The target is a DUF5839 family protein from Enterococcus, possibly a single domain of it.

Target sequence: NLTNHKIQKNELLNKLYPENAIKAHFGDANHMYSWFIPKRFRGKINAGDQVKVLNRNSTDVVMITDIYVEDEDIIKYMKPVIKLVNKNKGTRGAS

Starting nanobody, numbered sequentially along the chain: QVQLQESGGGLVQAGGSLRLSCAASGSTDSISFYGWYRQAPGKQRELVAHSFSDGKTGYADSVKGRFTISRDNAKNTVYLQMNSLKPEDTAVYYCNARTGPDWWPMTDYWGQGTQVTVSS

Every structure and outcome here comes from a computer prediction, not a laboratory measurement.

The first round swaps binder glycine 100 to alanine and methionine 106 to phenylalanine, both in CDR3. The variant underperforms the start in silico. Phe106 keeps methionine's backbone hydrogen bond to target Ser34 and its packing against Ile74, Tyr77 and Met78, while Ala100 only grazes Tyr77. Elsewhere, binder Leu47 and His50 lose touch with target Asp71 and Asp73, possibly reflecting a shifted fit.

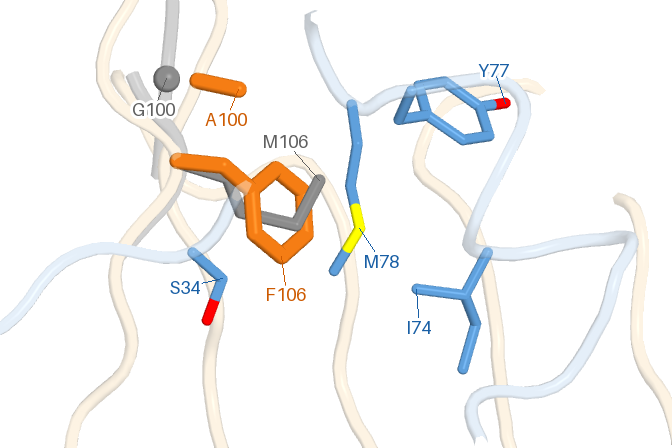
Methionine 106 to phenylalanine and glycine 100 to alanine near target Ser34, Ile74, Tyr77 and Met78, with old side chains gray, new ones orange and target residues blue. These views use one predicted model apiece and draw its polar contacts as dashes; only those that persist from model to model count as bonds in the text.

Round 2 returns to the start and changes aspartate 54 to glutamate in CDR2 and aspartate 108 to tyrosine in CDR3. Predicted binding falls sharply, and no reliable pose emerges. Binder Asp54 originally hydrogen-bonds to target Tyr77, and Asp108 forms a salt bridge with target Lys23. Glutamate alters the reach of the former, and tyrosine removes the charge needed for the latter.

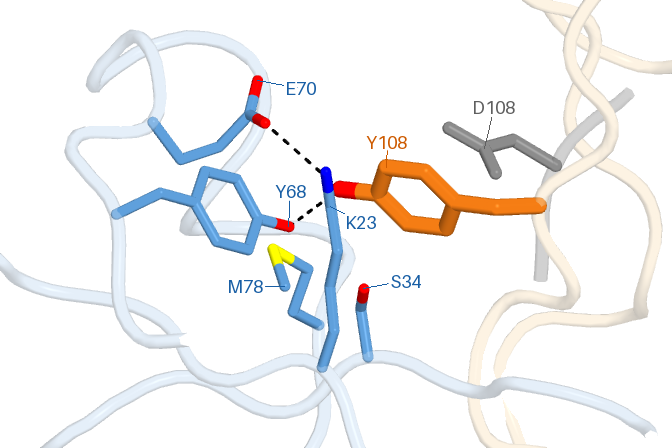
Aspartate 108 to tyrosine near target Lys23, Ser34 and Glu70.

Round 3 combines phenylalanine 33 to methionine in CDR1 with threonine 107 to tyrosine and aspartate 108 to leucine in CDR3. It is far inferior by the score, with no dependable placement. In the start, binder Phe33 rests on target Ile74, while Thr107 hydrogen-bonds to target His31 and the Met32 backbone. These contacts are at risk, and leucine cannot form the salt bridge.

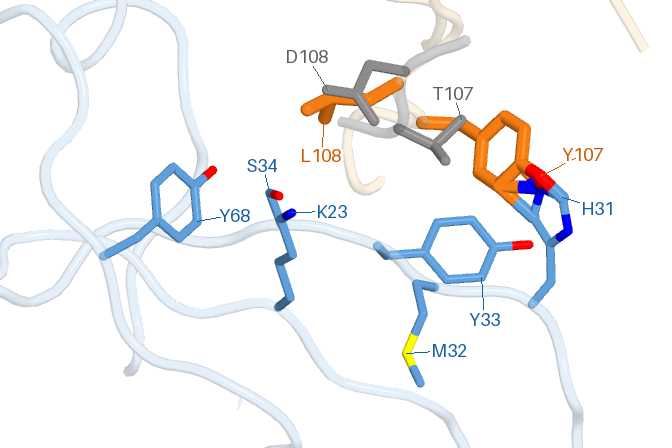
Threonine 107 to tyrosine and aspartate 108 to leucine near target Lys23, His31 and Met32.

In round 4, CDR3 tryptophan 103 goes to arginine and proline 105 to leucine. The modelled interaction gets weaker and the pose becomes uncertain. Binder Trp103 only brushes target Arg56 and Lys79, where arginine might be repelled. Pro105 lies against target Tyr33 and Trp35, and leucine may loosen the loop that proline stiffens.

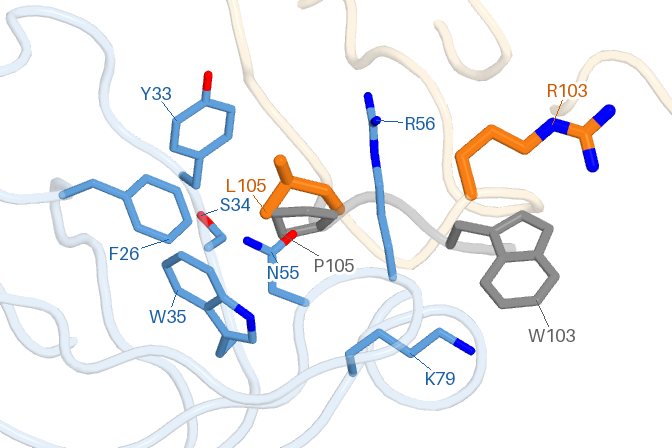
Proline 105 to leucine and tryptophan 103 to arginine near target Tyr33, Trp35, Arg56 and Lys79.

Round 5 swaps threonine 99 to valine, methionine 106 to leucine and threonine 107 to asparagine, all in CDR3. It underperforms badly in silico, without a trustworthy complex. Binder Thr99 has no stable target contact, but the other two residues hold the target's Met32 to Ser34 strand, so their changed shapes are likelier causes.

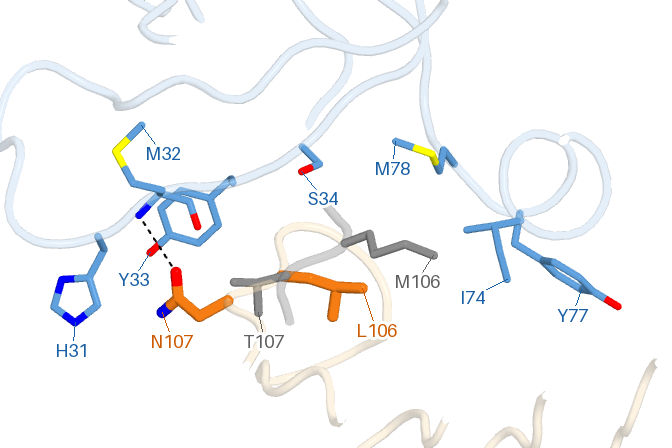
Methionine 106 to leucine and threonine 107 to asparagine near target His31, Met32, Tyr33 and Ser34.

Round 6 takes phenylalanine 33 to asparagine and, in CDR2, phenylalanine 52 to tryptophan and aspartate 54 to glycine. These swaps are predicted to diminish binding greatly, leaving the pose unresolved. Binder Phe52 normally covers target Asp73, Ile74 and Tyr77 on a helix. Tryptophan may crowd that surface, while asparagine gives up nonpolar packing and glycine has no side chain to bond with Tyr77.

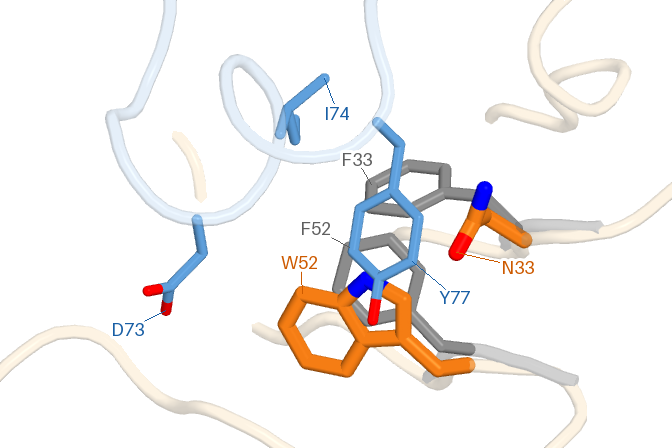
Phenylalanine 52 to tryptophan and phenylalanine 33 to asparagine, overlaid on the earlier pose beside target Asp73, Ile74 and Tyr77.

Round 7 pairs phenylalanine 52 to valine with methionine 106 to asparagine. The modelled interaction gets much weaker, with no credible pose. Both original residues press on target Ile74 and Tyr77, which small valine and polar asparagine probably cover poorly.

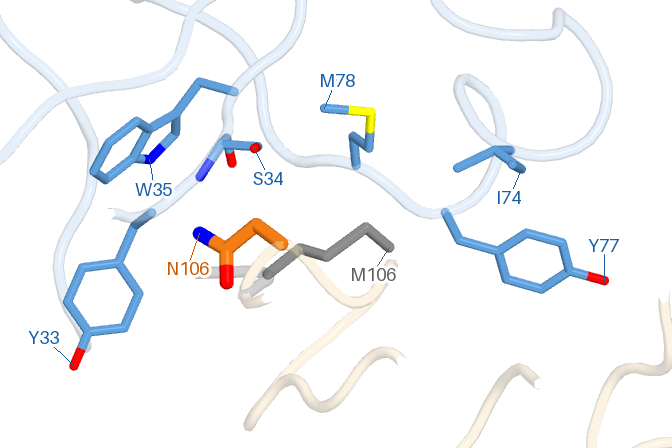
Methionine 106 to asparagine, overlaid on the earlier pose near target Ser34, Ile74, Tyr77 and Met78.

Round 8 changes phenylalanine 33 to threonine and, in CDR3, arginine 98 to lysine and threonine 107 to arginine. It ties roughly with the start by the score and is not kept. Binder Lys98 preserves the salt bridge to target Glu70. Arg107 still bonds to target His31 but not Met32, and Thr33 leaves Ile74. A new salt bridge from binder Lys56 to target Asp73 may offset the losses.

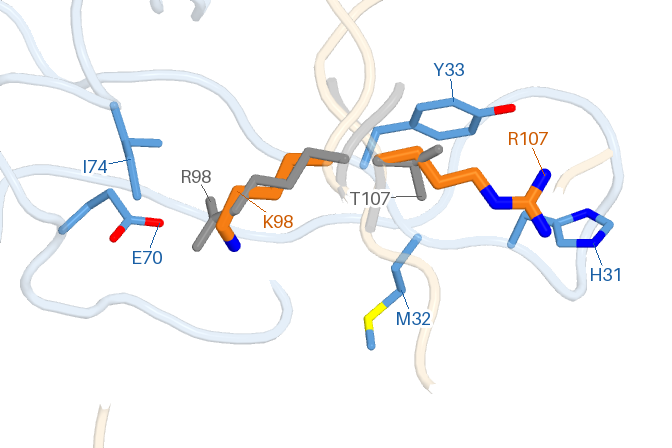
Threonine 107 to arginine and arginine 98 to lysine near target His31, Met32, Glu70 and Ile74.

Round 9 swaps proline 101 to leucine, threonine 107 to tyrosine and tyrosine 109 to isoleucine in CDR3. The result is inferior by the score. Binder Leu101 gains packing on target Tyr77, but Tyr107 leans on His31 and Tyr33 without threonine's hydrogen bonds, and Ile109 loses tyrosine's contact with His31. The added nonpolar contact apparently does not compensate.

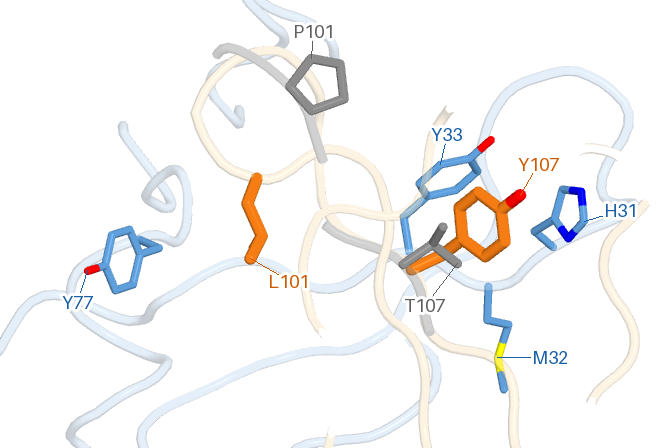
Threonine 107 to tyrosine and proline 101 to leucine near target His31, Tyr33 and Tyr77.

In round 10, CDR3 aspartate 102 becomes glycine and tyrosine 109 becomes arginine. Predicted binding diminishes. The backbone hydrogen bond from binder position 102 to target Lys79 disappears, and Arg109 does not hold target His31. Binder Trp104, Met106 and Thr107 also lose contacts, suggesting a wider disturbance of the loop.

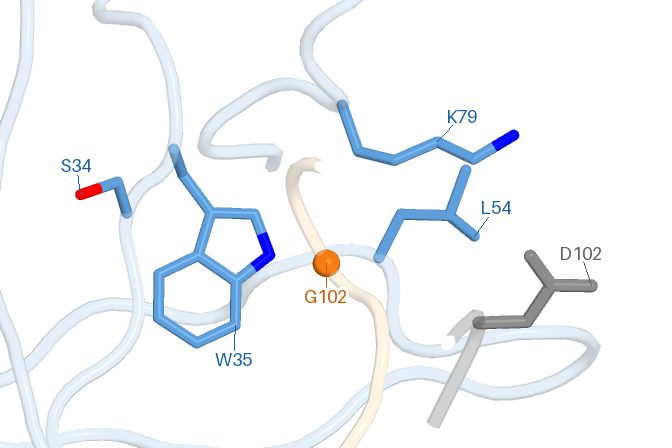
Aspartate 102 to glycine near target Trp35 and Lys79, with the old binder overlaid on the new pose.

Round 11 changes CDR2 phenylalanine 52 to lysine and aspartate 54 to phenylalanine. The variant falls far behind in silico and cannot be placed reliably. Lysine brings charge to a position that packs against target Ile74, while phenylalanine cannot reproduce the hydrogen bond to target Tyr77. Either could be responsible.

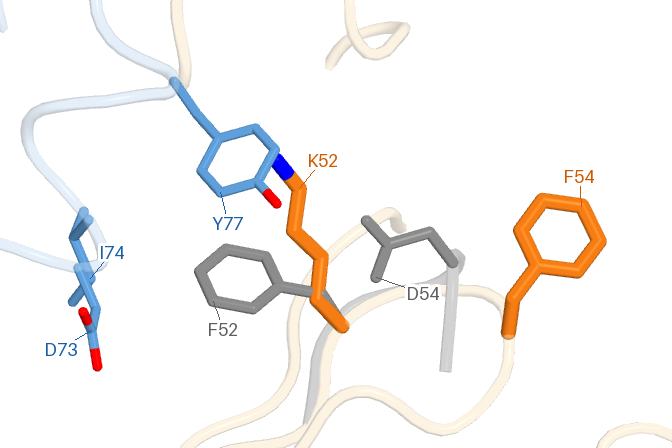
Phenylalanine 52 to lysine and aspartate 54 to phenylalanine, overlaid on the earlier pose beside target Asp73, Ile74 and Tyr77.

Round 12 combines threonine 107 to arginine with tyrosine 109 to isoleucine. The modelled interaction weakens severely, and the pose is doubtful. Both original residues touch target His31, so replacing them together may release that loop. Yet round 9 alters both positions at less cost, so contacts do not fully explain the drop.

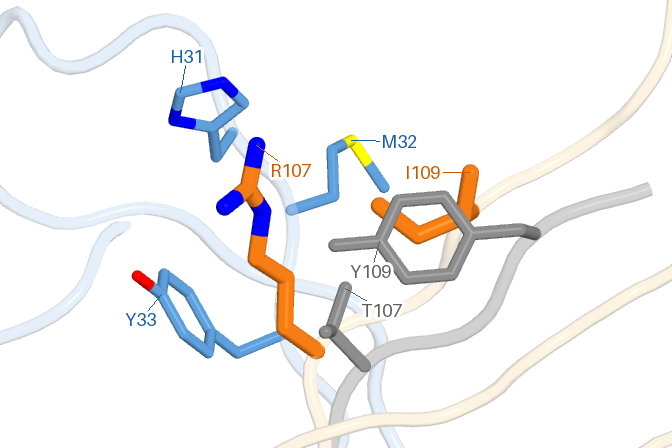
Threonine 107 to arginine and tyrosine 109 to isoleucine near target His31, Met32 and Tyr33.

Round 13, still from the start, swaps CDR2 glycine 58 to lysine, along with glycine 100 to alanine and aspartate 108 to glutamate. It is predicted to boost binding greatly and becomes the best design so far, with all three swaps retained. Where glycine makes no lasting contact, binder Lys58 forms salt bridges with target Asp71 and Asp73, and binder Lys56 also engages Asp73. Glu108 keeps the bridge to target Lys23, and Ala100 just skims Tyr77. Matching the acidic patch is the likeliest benefit, though no swap is tested alone.

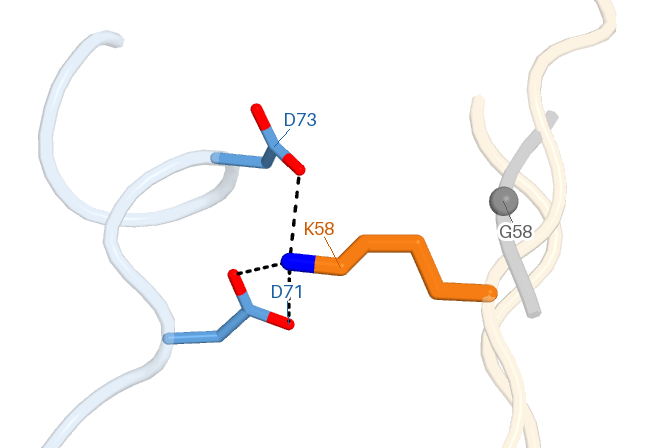
Glycine 58 to lysine beside target Asp71 and Asp73.

Round 14 changes phenylalanine 33 to tyrosine and threonine 107 to glutamate in that design. It underperforms the best design so far in silico. The binder's ring at 33 trades target Tyr77 for Ile74. Glu107 still touches target Tyr33 but loses the hydrogen bonds to His31 and Met32, a plausible cost.

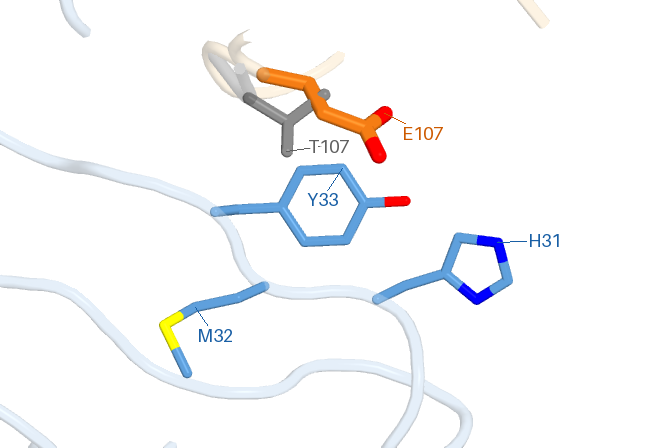
Threonine 107 to glutamate near target His31, Met32 and Tyr33.

Round 15 adds arginine 98 to lysine and methionine 106 to phenylalanine to the round 13 design. The variant is superior by the score and becomes the best design so far. Binder Lys98 retains the bridge to target Glu70 and adds packing on Ile74. Phe106 keeps its backbone bond and now packs on target Ser34, though it leaves Tyr77, and binder Pro101 and Trp104 lose their bonds to target Lys79. Phe106 also appears in the inferior round 1 variant, so its value may depend on the surrounding residues.

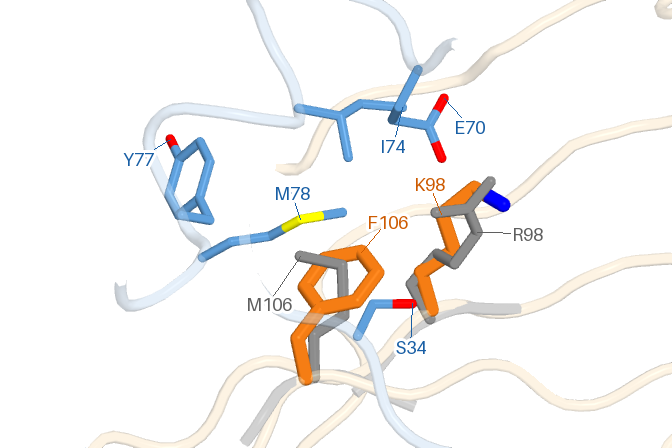
Methionine 106 to phenylalanine and arginine 98 to lysine near target Ser34, Glu70, Ile74 and Met78.

Round 16 builds on this with lysine 56 to tyrosine, lysine 58 to histidine and threonine 107 to valine. Predicted binding drops steeply, and no convincing pose remains. The CDR2 swaps remove the positive charges facing target Asp71 and Asp73, while valine resembles threonine in shape but lacks its hydrogen-bonding hydroxyl.

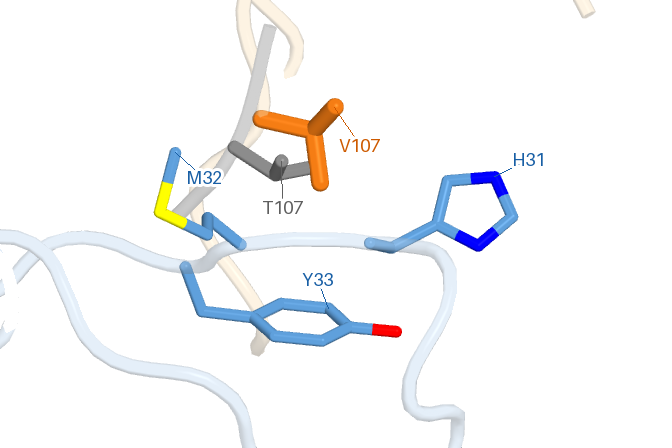
Threonine 107 to valine near target His31, Met32 and Tyr33.

The best design overall comes from round 15 and carries Lys58, Lys98, Ala100, Phe106 and Glu108. It far outperforms the start in silico, with a confidently predicted interface.

Final sequence: QVQLQESGGGLVQAGGSLRLSCAASGSTDSISFYGWYRQAPGKQRELVAHSFSDGKTKYADSVKGRFTISRDNAKNTVYLQMNSLKPEDTAVYYCNAKTAPDWWPFTEYWGQGTQVTVSS

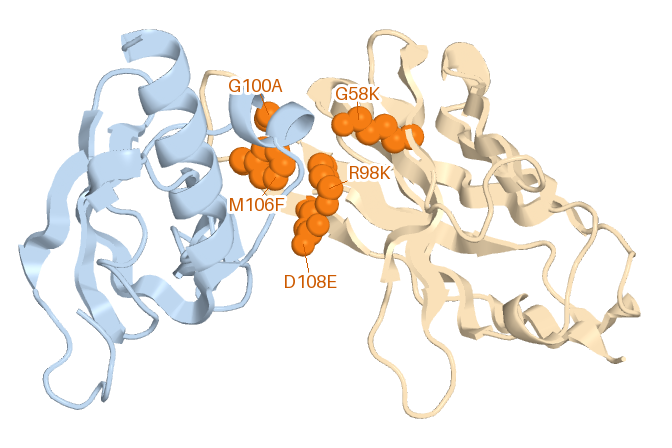
The final complex, with the target pale blue, the binder pale orange and side chains that differ from the start as orange spheres.

For this target, the predictions favor matched charges around a nonpolar center. Lysines at binder positions 56, 58 and 98 meet target Asp71, Asp73 and Glu70, while an acidic residue at 108 meets target Lys23. Phenylalanines at binder positions 33, 52 and 106 cover target Ile74 and, between them, Tyr77 and Met78.

In CDR3, they favor a backbone that bonds to target Ser34 and Lys79, with binder Trp104 and Pro105 against target Phe26 and Tyr33. Position 107 suits threonine, small and able to hydrogen-bond to target His31 and Met32, with binder Tyr109 also resting on His31.

The changes to avoid, judging from swaps made only in combination, are removing those charges, putting small or polar residues at 52 or 106, and giving up the hydrogen bonds at 107.